The surface this nanobody covers on its target, an O-acetyl-ADP-ribose deacetylase from Faecalibacterium, comprises one face of a helix, a neighbouring strand and a stretch near the N-terminus. All structures and binding effects described here are computed predictions, and none has been measured.

Target sequence: MPFLMIRNDITKVAADAIVNPANRNLLQGSGTSRAIYQAAGEQELTASCEAIGRCDLGRAVCTPAFGLPVKYIFHAVCPAWHGGGFGEAEQLAGAYHSALELAAEYHCESVAFPLLSSGNYG

Starting nanobody: QVQLVETGGGLVQAGGSLRLSCAASGNTDSILTIGWFRQAPGKQRELVAAIINTGITSYADSVKGRFTISRDNTKGSVYLQMNSLKPEDTAVYYCAAFAPESEYLYKLYWGRGTQVTVSS

In silico complex, binder last:
């Protein structure tokens, strides 16, 4: 079975919200983040993130989804999105907790998350 | 598919304690996060406590030091021990689980809720 590029798959998933693997300054990243920005509209999403400013590690913030076929983007800040390191489990837990709060606040029943390959760790 | 059933709600005097249970069934091994929300009349539903699949917990500031969330992975049950209850803790308490539906998609599953009433 051929592998599809994962970043493209997440931008086409039908969900109420999509999670962007974000950094603390809410600046466009590479890989999945780039795919999300390109699909949403780089100018619009950049401006929305600049208006928010920053988001601490283990937290998430919400923006409109612009050109994406979802209602919202949850920008979740966790080092595990970018390859791993010490303290990742606690920071990942915080990011999921924050995303759960946002999903409830914005009445989302479903959220598309970027893949974190557990098989590559094992 | 995940189904959640809450028990343990009721009427209690201020300063008292209650223990809520959330029984999870279905694909419970895949639950990423399970937690307790509450909703008082006329207010938005708020997250009270959560526990992730690694066992790490988090709490709303309003309940820190009074409430404890725990999980029995053998039974697939999650508990909320509520101590030093106050009238402002009066709400319907909902168990919620965040679990994968497919490769990318996670869904938020809700229980029916259980009423907690704290009298002064």
């Amino acid at each position: 079975m051929p592998f599809l590029m994962i970043r493209n798959d997440i931008t086409k998933v039908a969900a109420d919200a999509i999670v962007n693997p974000a950094n603390r300054n809410l600046l466009q990243g590479s890989g999945t983040s780039r795919a999300i920005y390109q699909a949403a509209g780089e100018q619009e999403l950049t401006a929305s993130c600049e208006a928010i400013g920053r988001c601490d590690l283990g937290r998430a913030v919400c923006t409109p989804a612009f050109g994406l076929p979802v209602k919202y983007i949850f920008h979740a800040v966790c080092p595990a999105w970018h390859g791993g390191g010490f303290g990742e489990a606690e920071q990942l837990a915080g990011a999921y907790h924050s995303a759960l709060e946002l999903a409830a606040e914005y009445h989302c029943e479903s959220v598309a998350f970027p893949l974190l390959s557990s098989g590559n760790y094992g | 598919q995940v189904q959640l059933v809450e028990t343990g709600g009721g009427l209690v005097q201020a300063g008292g304690s209650l223990r809520l249970s959330c029984a999870a069934s279905g694909n419970t091994d895949s639950i990423l996060t399970i937690g307790w929300f509450r909703q008082a009349p006329g207010k938005q539903r708020e997250l009270v406590a959560a526990i992730i699949n690694t066992g790490i917990t988090s709490y709303a500031d309003s309940v820190k030091g009074r409430f404890t969330i725990s999980r029995d992975n053998t039974k697939g049950s999650v508990y909320l021990q509520m101590n030093s209850l106050k009238p402002e803790d009066t709400a319907v308490y909902y168990c919620a689980a965040f679990a994968p539906e497919s490769e990318y998609l996670y869904k938020l599953y809700w229980g029916r809720g259980t009423q907690v009433t704290v009298s002064s």

Residues are numbered sequentially along each chain, without an antibody numbering scheme. In the starting model, CDR1, CDR2 and several framework side chains lie against the target helix from A89 to A104, while CDR3 forms backbone hydrogen bonds with target E109, V111 and F113. Every substitution is in the nanobody. Each mutant is built on and compared with the incumbent, the best design so far.

Q: What does L32Y, in CDR1, do to the starting design?

A: It is predicted to be neutral. Leucine rests against target Y96, and tyrosine keeps that partner without finding another, so the larger ring appears to add little. L32 stays.

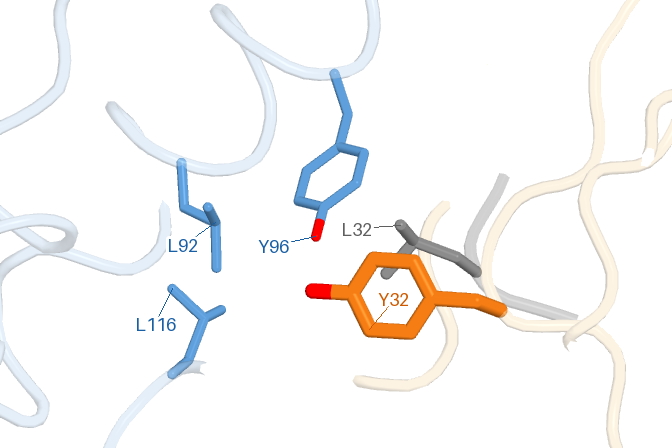
L32Y beside target L92, Y96 and L116, with the old side chain gray, the new one orange and target residues blue. Only one of the repeated predictions is pictured each time, with dashes for its possible hydrogen bonds; the text counts only contacts that most of the models share.

Q: How does I56R in CDR2 fare together with Y106M in CDR3?

A: Predicted binding is reduced, and both are dropped. In the incumbent, I56 lies on target A89 and A93, while Y106 touches target F113 and pairs its backbone with target V111. The mutant cannot be placed reliably. A long, charged arginine may suit the alanine patch poorly, or methionine may be a poor replacement for a flat ring, but the two effects cannot be separated.

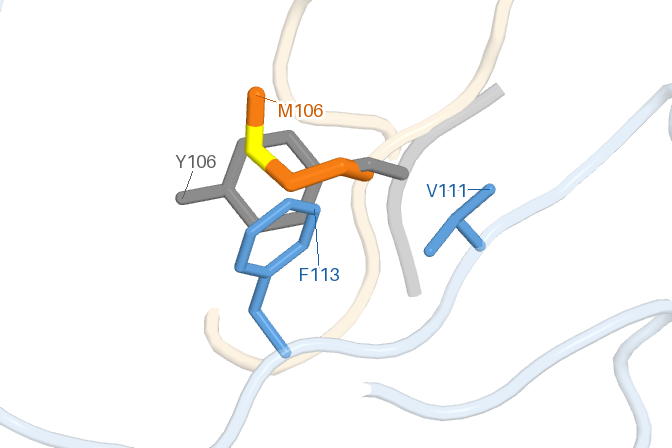
Y106M with target V111 and F113.

Q: What follows from A50Y in CDR2?

A: A predicted loss, so alanine stays. A50 only grazes target H97, and the tyrosine mutant has no dependable modelled position. There may be too little room for a ring beside the helix.

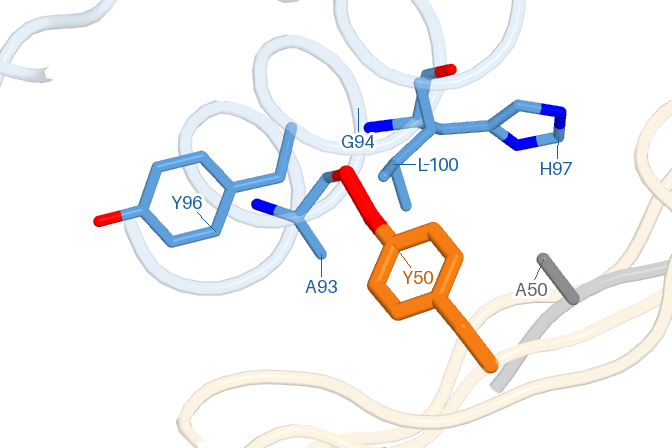
A50Y near target A93, Y96, H97 and L100.

Q: Does I56V in CDR2 make a difference?

A: Predicted binding is essentially unchanged, and the incumbent stands. Valine, one carbon smaller, gives up isoleucine's contacts with target A89 and A93 and finds no steady partner. Elsewhere, nanobody F98 gains target A99, which may compensate.

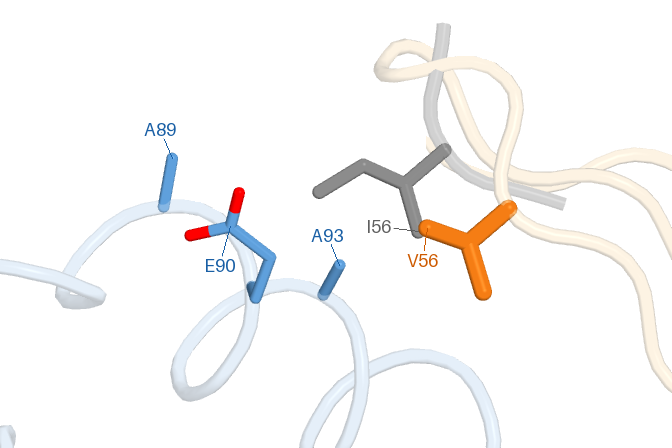
I56V with target A89, E90 and A93.

Q: F98Y adds a hydroxyl to a CDR3 ring. What is the effect?

A: It is predicted to be strongly deleterious and is discarded. F98 sits among target L100, V111 and F113, a hydrophobic cluster where helix meets strand. The mutant yields no trustworthy pose, but a plausible cause is the cost of burying a hydroxyl without room or a hydrogen-bond partner.

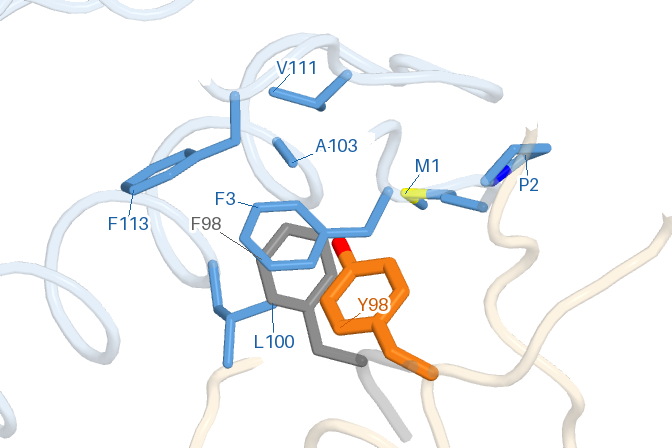
F98Y among target residues including L100, A103, V111 and F113.

Q: What happens when the CDR3 substitutions Y104N and L105Y are combined?

A: The pair brings a large predicted loss, and neither is kept. Y104 lies against target I6, I10, V13 and L115, with hydrogen bonds to the backbones of I6 and F113. L105 covers target V13, A15 and S110. Asparagine probably cannot replace so much nonpolar surface, and tyrosine may crowd the leucine's site, although the mutant's placement is too uncertain to confirm either idea.

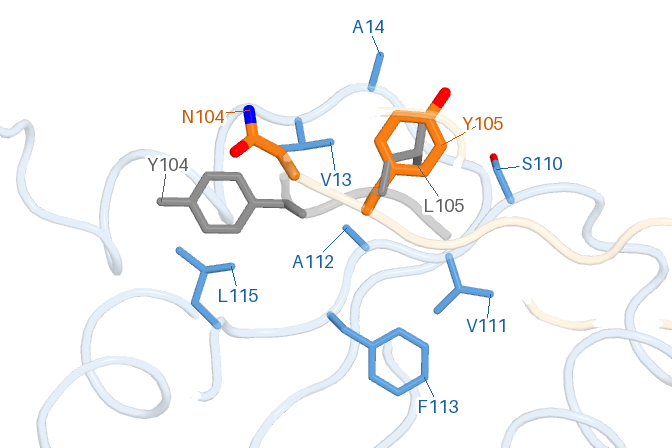
Y104N and L105Y laid onto the earlier design's pose, with target V13, S110, F113 and L115.

Q: And Y104E on its own?

A: This mutant is inferior by the score, so Y104 remains. No convincing bound arrangement emerges. Glutamate would remove the ring and bring a charge toward the target's nonpolar I6, I10 and V13, where shedding its water is likely to be costly.

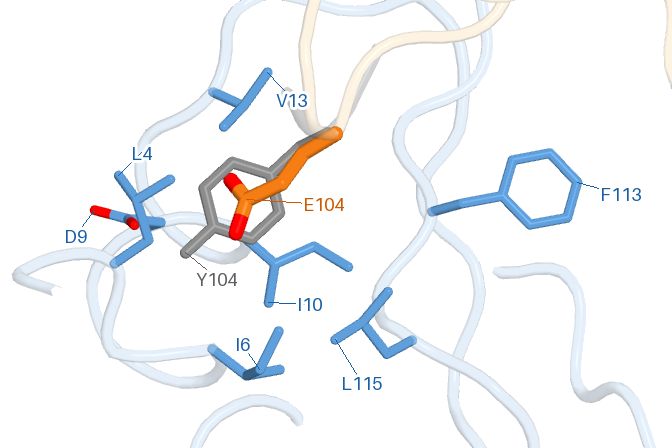
Y104E with target I6, D9, I10, V13, F113 and L115.

Q: How does F98I compare with the incumbent?

A: It is predicted to be harmful and is set aside. The model leaves the mutant's contacts unresolved. Isoleucine is hydrophobic too, so the result suggests that the space between target L100, V111 and F113 also calls for phenylalanine's size and flat shape.

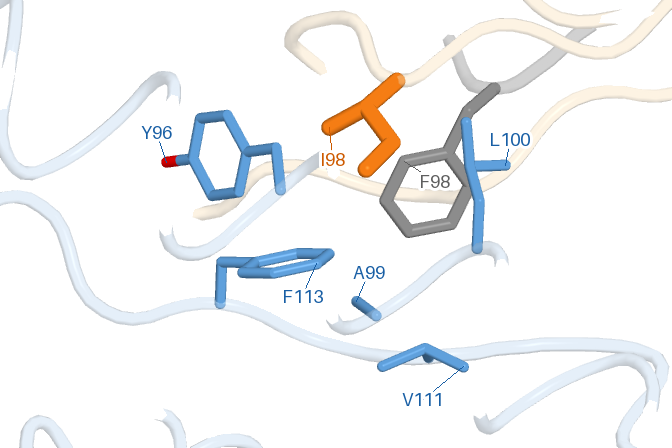
F98I with target Y96, A99, L100, V111 and F113.

Q: What comes of N53Y in CDR2 with E103Q in CDR3?

A: Predicted binding is improved, and this mutant becomes the incumbent. N53 has no steady partner, whereas Y53 reaches target Y96. At position 103, glutamate's contact with target L115 gives way to glutamine's light touch on target M5 and I6. The new aromatic contact is an appealing explanation, but removing a negative charge may also matter, and neither substitution is tested alone.

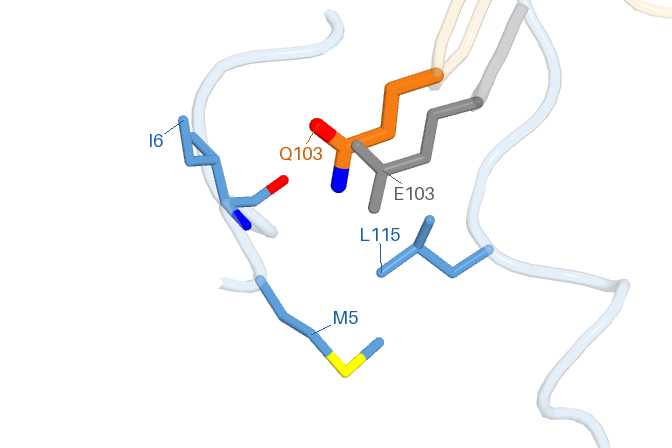
E103Q with target M5, I6 and L115.

Q: Y106F removes a hydroxyl from a CDR3 ring. What is the effect?

A: The substitution is predicted to be deleterious, and tyrosine is retained. Phenylalanine preserves the backbone bond to target V111 and the contact with F113, and adds target Y96. Nanobody Q103 and L105 also pick up target L115 and A112, respectively. These contacts do not explain the loss.

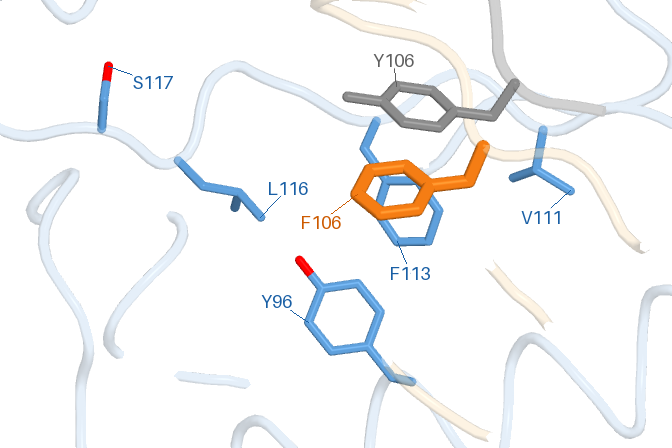
Y106F with target Y96, V111, F113, L116 and S117.

Q: What does I56V do in the incumbent carrying Y53 and Q103?

A: It gives a large predicted gain and is carried forward. Here valine keeps isoleucine's partners, target A89 and A93, and also touches E90. That small difference hardly accounts for the size of the gain. Since the same substitution is neutral in the starting design, its effect seems to depend on context, perhaps on how CDR2 settles against the helix.

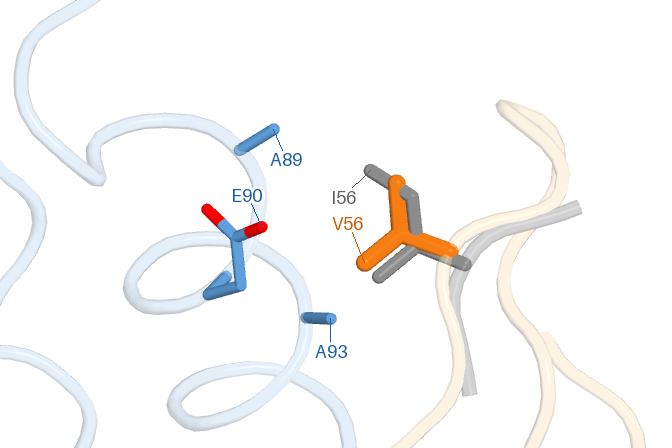
I56V beside target A89, E90 and A93.

Q: How does T33I, in CDR1, fare?

A: It is predicted to be beneficial and joins the incumbent. Threonine only brushes target L100, while isoleucine packs against both Y96 and L100. Nanobody L108 also gains contact with target L100. Replacing a small polar side chain with a larger nonpolar one probably covers this hydrophobic helix face more completely.

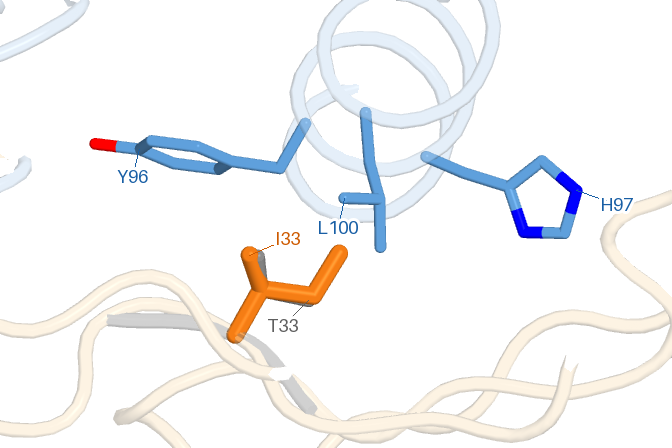
T33I with target Y96, H97 and L100.

Q: What if V56S puts a small polar residue in CDR2?

A: It is predicted to be harmless but no better, so V56 stays. Valine touches target A89 and A93 in the incumbent. Serine keeps only A89, while nanobody S58 picks up A93, which may make up the difference.

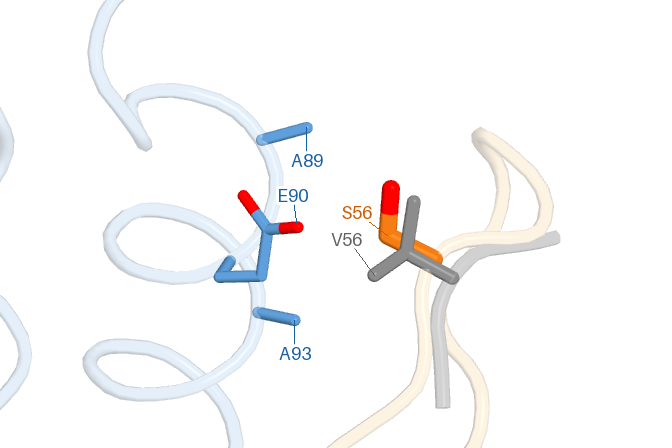
V56S with target A89, E90 and A93.

Q: What is the result of P100R with Y104G, both in CDR3?

A: Predicted binding is reduced, and the incumbent holds. P100 has no lasting target contact, and arginine merely skims target G122. Glycine keeps the backbone bond to target F113 but loses tyrosine's packing against N8, I10 and V13. Nanobody Y53 and L108 also lose their contacts with target Y96 and L100, although F98, Q103 and L105 gain others. The missing ring is a likely cause, but both substitutions could also loosen the loop.

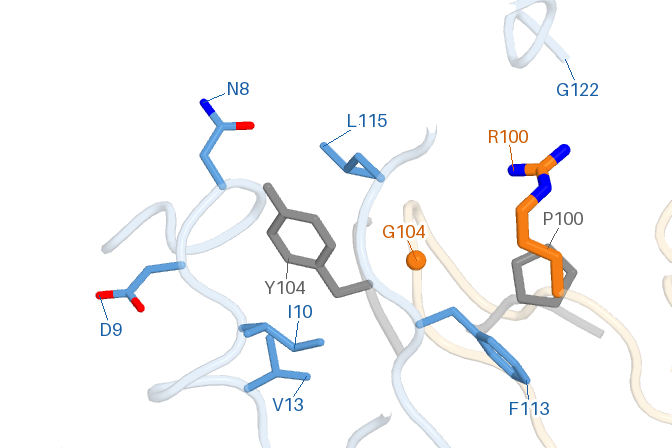
Y104G and P100R with target N8, I10, V13, F113 and G122.

Q: How does I33T in CDR1 combine with Y104F in CDR3?

A: The mutant is inferior by the score and is not adopted. Threonine only grazes target Y96 and L100, where isoleucine packs. F104 retains tyrosine's contacts and backbone bond and adds target D9, P114 and L115. Undoing the helpful T33I may be enough to explain the loss, so the effect of Y104F itself remains open.

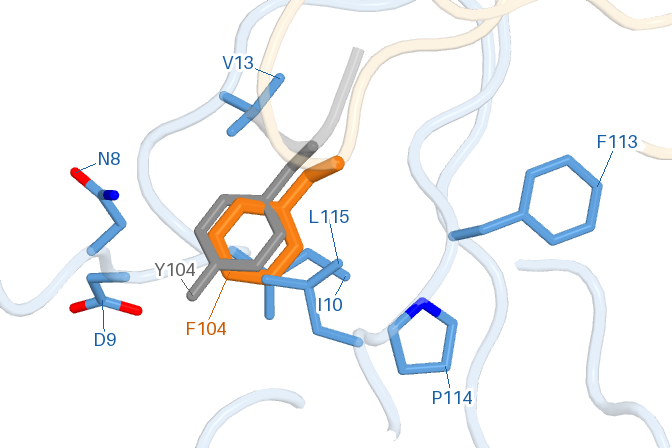
Y104F with target N8, D9, I10, V13, F113, P114 and L115.

Q: F98L and L105F exchange a ring and a leucine within CDR3. What happens?

A: The exchange is predicted to be very harmful, and neither substitution is kept. F98 contacts target L100, A103, V111 and F113, of which leucine keeps only F113. L105 contacts target V13 and A15, and phenylalanine keeps only V13. An underfilled site at 98 would agree with the F98I result, though position 105 may share the blame.

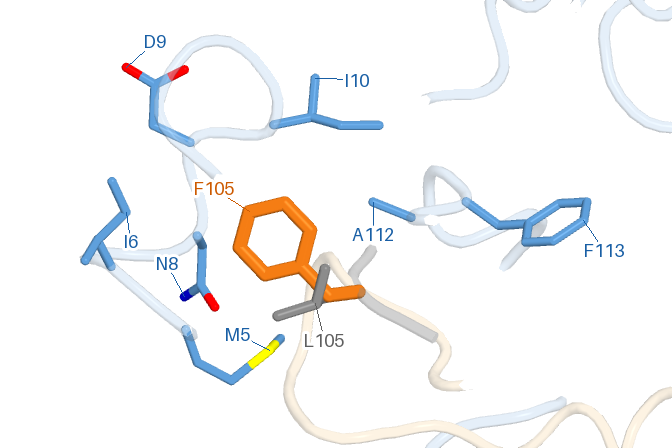
L105F, with the old binder laid onto the new pose, near target I6, N8, I10, A112 and F113.

The best design overall carries T33I, N53Y, I56V and E103Q. It is far superior to the start by the score, and its interface is predicted with confidence.

Final sequence: QVQLVETGGGLVQAGGSLRLSCAASGNTDSILIIGWFRQAPGKQRELVAAIIYTGVTSYADSVKGRFTISRDNTKGSVYLQMNSLKPEDTAVYYCAAFAPESQYLYKLYWGRGTQVTVSS

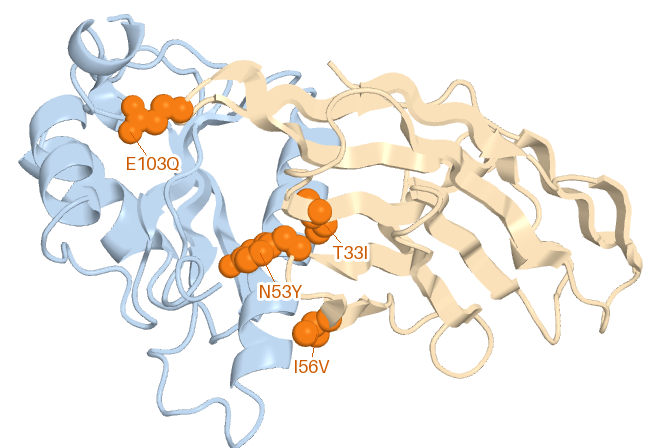
The whole final complex, with the target pale blue, the nanobody pale orange and the side chains that differ from the start as orange spheres.

The predictions favor a binder that pairs its backbone with the target's strand region and covers the adjoining helix with hydrophobic side chains. Nanobody Y104, Y106 and L108 supply the backbone bonds to target F113, V111 and E109. Phenylalanine is preferred at 98, between helix and strand, and tyrosine at 106. Position 104 appears to need a large ring against target I10 and V13, with leucine beside it at 105, although that leucine is never varied alone.

Along the helix, the models favor isoleucine at 33 over target Y96 and L100. Framework F37, L47 and W110 extend the nonpolar cover, and S58 hydrogen-bonds to target H97, though none of these is varied. Y53 and Q103 are favored as a pair, and in the final model they meet target Y96 and hydrogen-bond to target N8, respectively. With them present, a compact valine or serine suits position 56.

The predictions argue against a bulky ring at 50, a hydroxyl or an aliphatic replacement at 98, small or charged residues at 104, and removing the hydroxyl at 106. They also suggest that extra contacts alone are a poor guide, and that a neutral substitution can be worth revisiting once its neighbours change.